Designing a minibinder against a JAB domain-containing protein

The surface covered by the binder lies on a JAB domain-containing protein from Lachnospiraceae. It consists mainly of two helical stretches and the loops after them, with hydrophobic side chains flanked by charged ones. The binder, 88 residues long, meets it with its second and third helices. All structures and outcomes here are computed by structure prediction, and none has been tested by experiment.

Target sequence: MGVIEYELLLDEERKPVLAKKNSGFSYADEVLNTPDKIAQMFMSGCNAEDLPEEHIWMLALNVKCKAIGMFEVAHGSNRNCMTSPRELFVRACVSGCDCIAVVHNHPSGICTPSSEDDSLTKRLVEAGGLLGIPVVDHVIIGKDSYYSYAEQNEELLKTKQVREGQEE

Starting binder: RRLTLEEYKELLEEAVEEVKEELEELKGDFSKEELERIAKSLIRFAIFEIVFENGGEEPESEEEAEQRREASREARQRVYDFLEELMR

This is the structural model for those sequences.
Amino acid sequence: MGVIEYELLLDEERKPVLAKKNSGFSYADEVLNTPDKIAQMFMSGCNAEDLPEEHIWMLALNVKCKAIGMFEVAHGSNRNCMTSPRELFVRACVSGCDCIAVVHNHPSGICTPSSEDDSLTKRLVEAGGLLGIPVVDHVIIGKDSYYSYAEQNEELLKTKQVREGQEE
Amino acid sequence: RRLTLEEYKELLEEAVEEVKEELEELKGDFSKEELERIAKSLIRFAIFEIVFENGGEEPESEEEAEQRREASREARQRVYDFLEELMR
Repeated sequence: MGVIEYELLLDEERKPVLAKKNSGFSYADEVLNTPDKIAQMFMSGCNAEDLPEEHIWMLALNVKCKAIGMFEVAHGSNRNCMTSPRELFVRACVSGCDCIAVVHNHPSGICTPSSEDDSLTKRLVEAGGLLGIPVVDHVIIGKDSYYSYAEQNEELLKTKQVREGQEE
Repeated sequence: RRLTLEEYKELLEEAVEEVKEELEELKGDFSKEELERIAKSLIRFAIFEIVFENGGEEPESEEEAEQRREASREARQRVYDFLEELMR
């Protein structure tokens, strides 16, 4: 059973709806609770480490860290659209997920975050805190490598967005 | 086009009341677990509109940003508490 890729379309009333784009990837481990598992899914399923353009994906997750689906939010010369939390969170809201992971690749092969990556991550965490949709990780794919904010800059992810789940 | 903290809170209060009304209309049609998911979705979407469609993206300070997060958390919690009382 694979992870289904979705895209966002407009229905007859111009409201956003999910449409199945692909039947998904063949991936045996449905629980994506570590950065390594997330990175391997995108490396094997999307060829993320070898793509010539930068892509941003969103992985929609339930409370058990199982994938509800995934979206490509942006790629290529539309990279300015890739820095808009609105586009990412409209997909999150429509998907009905409990939390999200953000994944993107660096065509250079170097997975070190840029200042723009840090800024985007902060904006995503802020919006997630307001909406109650935690960003559990941001994973950057390089060549034979990945960077995980959860592993290497957890403070940036741990601010207000996780408090709602802890207060049950 | 930036919302003040007071305006942000006013929009949250309106959103909470609208969601409560919708949950009352849906009560007989769904299980408690289904209504919990519906309530979460409704208040999230209402807050999404405040943040991204009504100018709530840019607080003036980090202190204001924290106050907006706390107000949003409280608004969501009021909806969840209301559902618990509604389904009691």

Each step makes several swaps in the parent, the best design so far, and is compared with it. Swapped residues always belong to the binder.

1. I47F+V51F+Y80N. On helix 2, I47 rests against target L131 and V51 against target L130, while Y80 on helix 3 has no lasting contact. The modelled interface deteriorates sharply. F51 reaches target A127 as well as L130, but F47 only grazes the two leucines, and binder F48 loses L131. The rings may be too bulky to seat here.

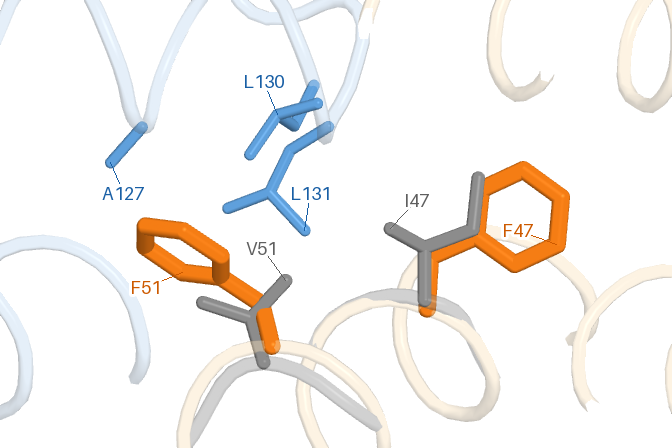
I47F and V51F near target A127, L130 and L131, with old side chains gray, new ones orange and target residues blue. Each close-up shows one of several predicted models, with close polar atoms joined by dashes; only those that persist from model to model count as bonds in the text.

2. F52Y+E53D. On helix 2, F52 lies against target P85 and R86, and E53 forms a salt bridge with that arginine. The calculation strongly disfavors the pair. Y52 and D53 keep the same partners, so the contacts do not explain the loss.

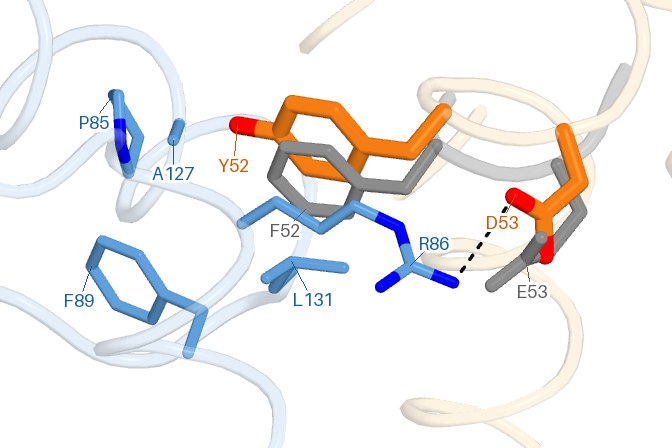
F52Y and E53D beside target P85, R86 and F89.

3. R44L+R73Y. R44 on helix 2 hydrogen-bonds to the backbone of target C97 and G132 and touches I133; R73 on helix 3 has no stable partner. This is predicted to destabilize the complex greatly. L44 touches target C93, G96 and I133, but its side chain cannot donate hydrogen bonds, a likely cost. Binder R37 and S41 gain bonds to the target backbone, while binder R69 loses its salt bridge to target E126.

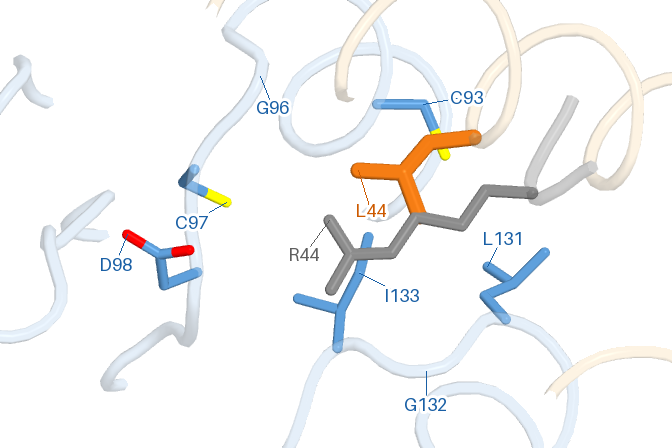
R44L among target C93, C97, G132 and I133.

4. F52L+S72A+R76L. F52 covers target P85 and R86. On helix 3, S72 touches target L130, and R76 bonds to the backbone of target G129 and L130 while lying along L131 and G132. The swaps are expected to hurt badly. The binder can no longer be placed reliably, so no new contacts can be read. Losing the aromatic ring or the arginine's hydrogen bonds could each contribute.

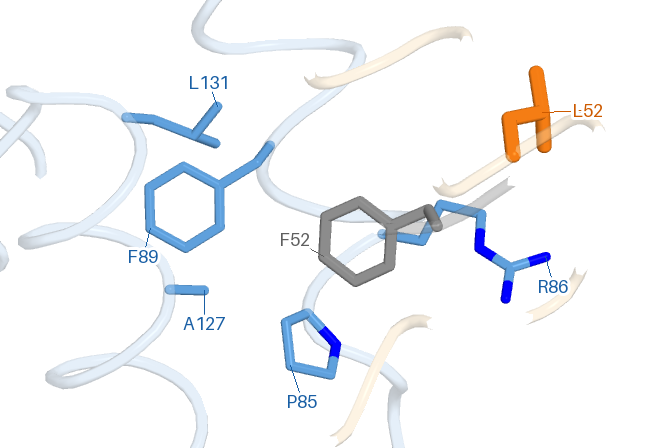
F52L near target P85, R86 and F89.

5. Y8F+F45L+R69M. Y8 on helix 1 brushes target L130, F45 on helix 2 has no regular partner, and R69 on helix 3 touches L130 and pairs with target E126. The modelled interface is essentially unchanged, and the parent stays. L45 meets target C93, M69 spreads over target E126, G129, L130 and T159, and binder S72 bonds to the L130 backbone. Either the salt bridge is dispensable or these gains offset it.

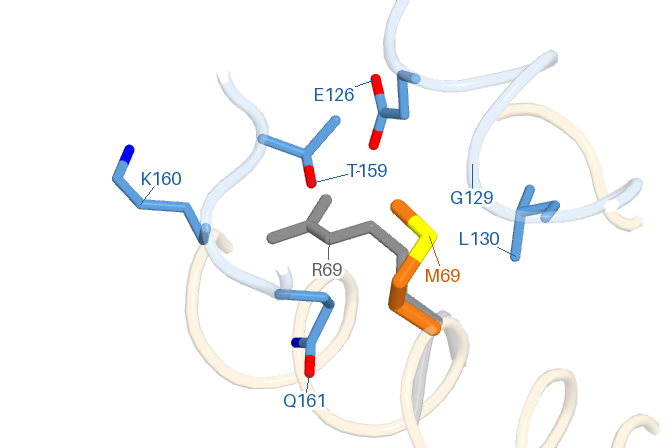
R69M beside target E126, G129, L130 and T159.

6. I47W+S72A+R76A. I47 touches target L131, S72 touches target L130, and R76 bonds to the neighboring target backbone. The set is heavily disfavored by the calculation. A76 loses steady contact, and W47 and A72 only skim the surface. As in step 1, a ring at 47 makes weaker contact than isoleucine, though removing the arginine may matter as much.

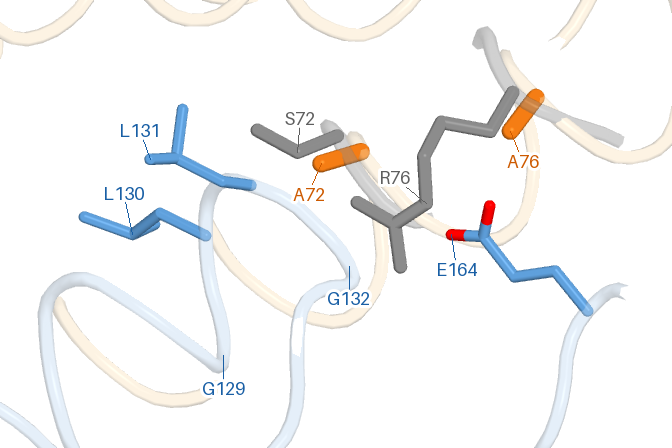
R76A and S72A opposite target G129, L130, L131 and G132.

7. S41M+F48L. Both sit on helix 2, where S41 has no lasting contact and F48 spans target R86, F89, V90, C93 and L131. The modelled interface improves, and this design becomes the parent. L48 keeps R86, F89 and V90, M41 grazes C93, and binder F45 now reaches V90. Binder R69 gains target G129, while R76 loses its bond to it. The smaller leucine may let the helix settle more comfortably, but neither swap is tested alone.

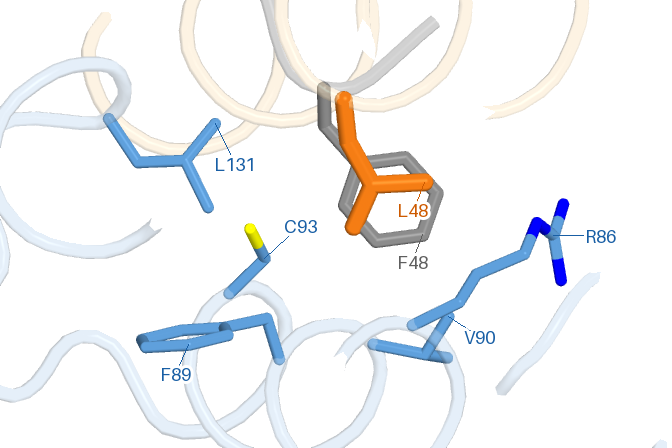
F48L against target R86, F89, V90, C93 and L131.

8. R44M+F45K. In the new parent, R44 bonds to the backbone of target C97, L131 and G132, and F45 covers target V90, C93 and V94. A large destabilization of the complex is predicted. No dependable binding arrangement emerges. Methionine offers length without arginine's hydrogen-bond donors, and lysine brings charge to a hydrophobic patch; either could be responsible.

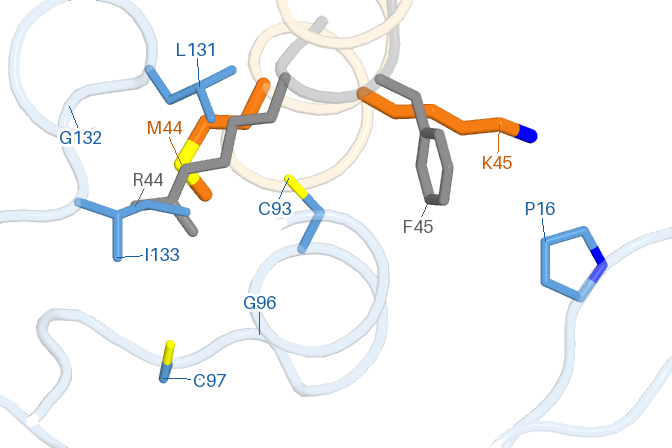
R44M and F45K near target C93, C97, G132 and I133.

9. K40T+R44W+L48F. K40 on helix 2 forms a salt bridge with target D98, R44 holds the target backbone, and L48 contacts target R86, F89 and V90. The calculation disfavors this by a wide margin. The binder's position becomes uncertain. Since the starting design accommodates F48, suspicion falls mainly on the loss of the two positive side chains.

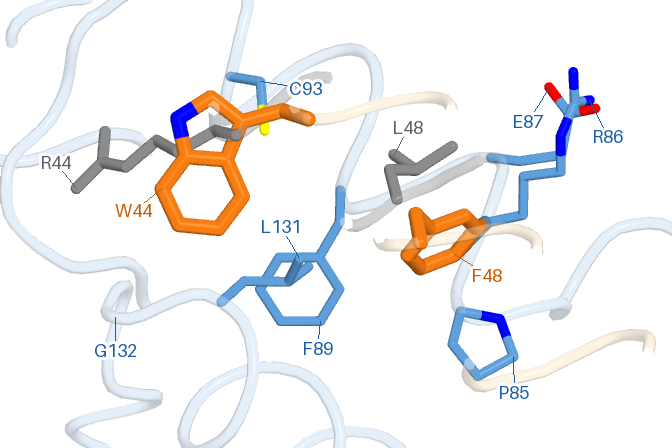
L48F and R44W near target R86, F89, C93, L131 and G132.

10. R44A+A65R+S72H. R44 links target C97, L131 and G132, while on helix 3 A65 brushes target E126 and S72 touches target L130. The modelled interface deteriorates severely. The model finds no trustworthy placement. Leucine, methionine, tryptophan and alanine at 44 have now all accompanied large losses, which suggests a need for arginine, although other swaps always came along.

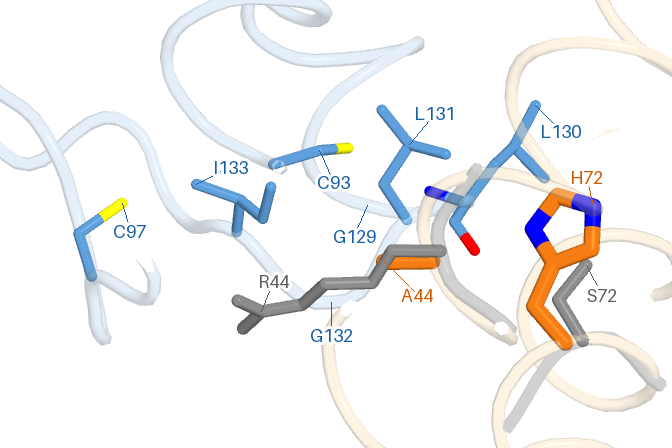
R44A and S72H, overlaid on the parent's pose, near target C97, L130, L131 and G132.

11. Y8F+M41E+R68P. Y8 and helix 3's R68 lightly touch target L130, and M41 lightly touches target C93. This combination is expected to hurt. The contacts change little: E41 grazes target C93 and V94, and binder S72 bonds to the L130 backbone. Proline may disturb helix 3, and glutamate may suit its nonpolar neighbors poorly.

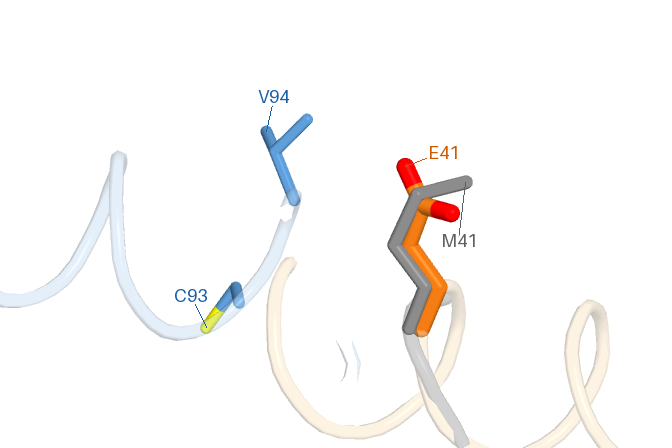
M41E beside target C93 and V94.

12. M41Y+E66N+R76Y. M41 grazes target C93, E66 on helix 3 grazes target K160 and Q161, and R76 bonds to the backbone of target L130 and touches L131. The calculation disfavors the variant. Y41 meets target V94, and Y76 bonds to the L131 backbone, while binder R44 loses its own bond there. Tyrosine may compete with R44 for that backbone.

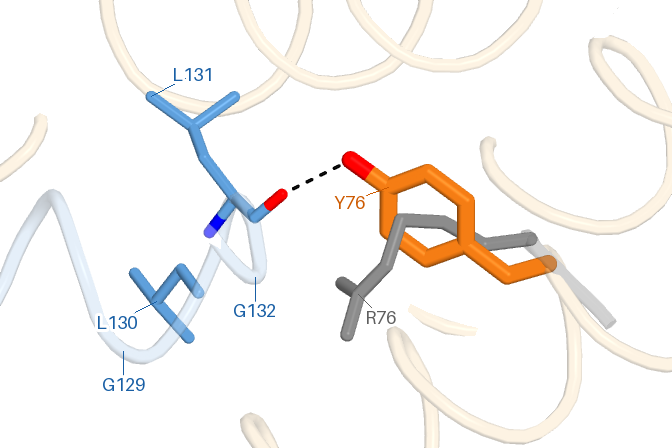
R76Y beside target G129, L130, L131 and G132.

13. F45W+S72T. F45 lies over target V90, C93 and V94, and S72 against target L130. These swaps are predicted to destabilize the complex. W45 keeps V90 and reaches target P16 but gives up C93 and V94. T72 stays on L130, and binder R69 loses target G129 and T159. The larger ring may fit this patch less well.

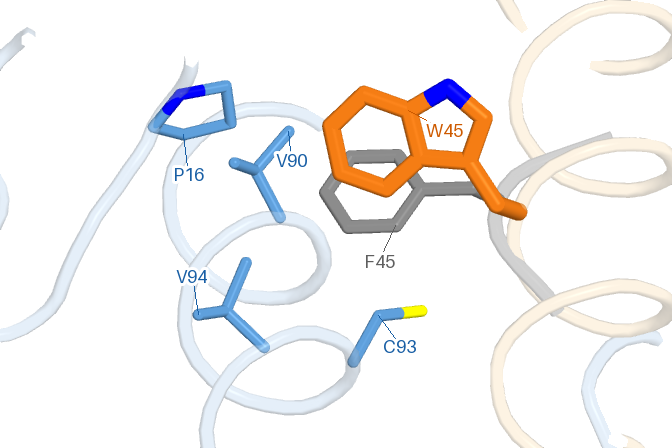
F45W near target P16, V90, C93 and V94.

14. Y8Q+R68L+R76H. Y8 and R68 skim target L130, and R76 bonds to its backbone and touches target L131. The modelled interface deteriorates markedly. H76 keeps both interactions and L68 settles on L130, but Q8 loses contact, binder V51 leaves L130, and binder F45 leaves target V90. Helix 2 may have shifted; the contacts at 76 do not explain the result.

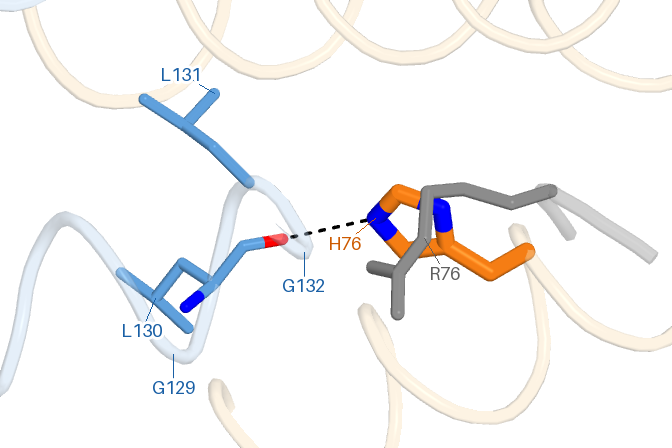
R76H beside target G129, L130, L131 and G132.

15. K40S+M41I+L48W. K40 pairs with target D98, M41 brushes target C93, and L48 sits against target R86, F89 and V90. The changes are expected to hurt considerably. The prediction yields no reliable docking position. Tryptophan may overcrowd the site, and, as in step 9, the lysine needed for the salt bridge is gone.

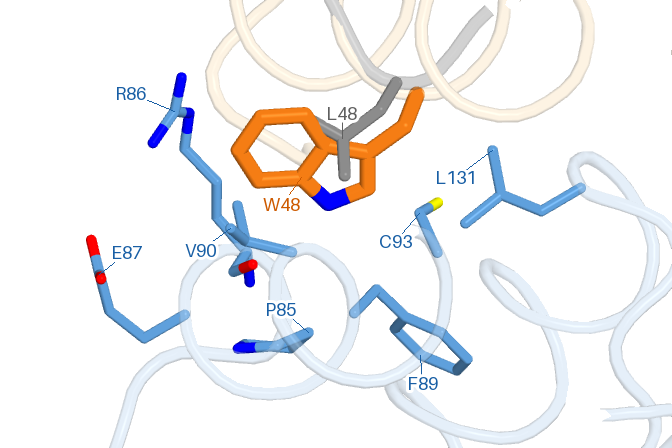
L48W, overlaid on the parent's pose, among target R86, F89, V90 and C93.

16. F30Y+F45L+E57I. The loop residues F30 and E57 have no lasting target contact, and F45 covers target V90, C93 and V94. The calculation favors this design, which replaces the parent. I57 lies against target R123 and A127, L45 keeps C93, and binder L48 gains target L131; Y30 stays clear of the target. Because F45L also appears in the neutral step 5, the new hydrophobic contact at 57 is a plausible source of the gain, though it is never isolated.

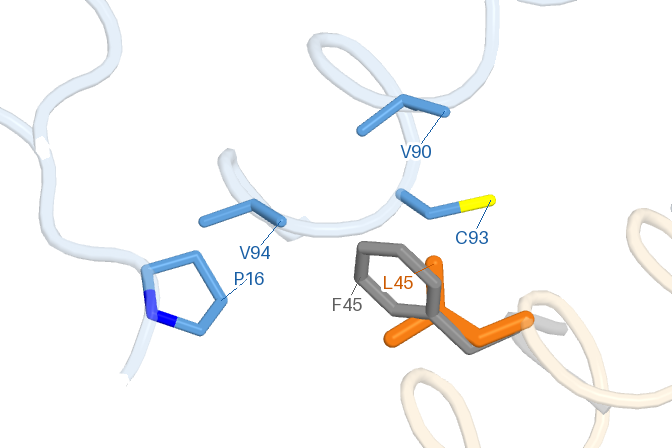
F45L near target V90, C93 and V94.

The best design overall comes from step 16 and carries F30Y+S41M+F45L+F48L+E57I. Its interface is confidently modelled and is favored over the starting one.

Final binder: RRLTLEEYKELLEEAVEEVKEELEELKGDYSKEELERIAKMLIRLAILEIVFENGGIEPESEEEAEQRREASREARQRVYDFLEELMR

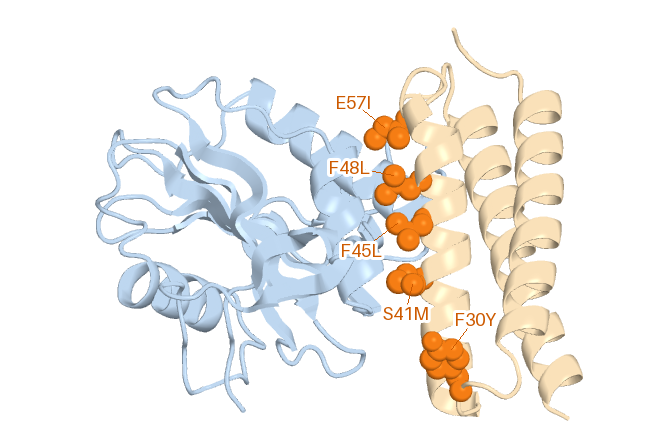
The final complex, with the target pale blue, the binder pale orange and side chains that differ from the start as orange spheres.

For this target, the predictions favor a nonpolar face of mostly moderate-sized side chains on helix 2. Binder M41 and L45 meet target V94 and C93, L48 covers target R86, F89, V90 and L131, and I47 and V51 meet the target's L131 and L130. Binder F52 supplies a ring over target P85, R86 and A127, and loop residue I57 extends the contact to target R123.

Around that face, the predictions favor long, positive side chains: R44 and R76 to hydrogen-bond to the target backbone, and K40 to pair with target D98. Binder E58 and R69 add salt bridges to target R123 and E126, although position 69 appears to tolerate methionine. Position 72, against target L130, fares best as a small serine.

Designs are disfavored when they replace K40, R44, F52 or R76, put tryptophan at 45 or 48, put rings at 47 or 51, charge 41 or 45, or insert proline into helix 3. Since every swap came with others, these are patterns in the predictions, and no single residue's contribution is established.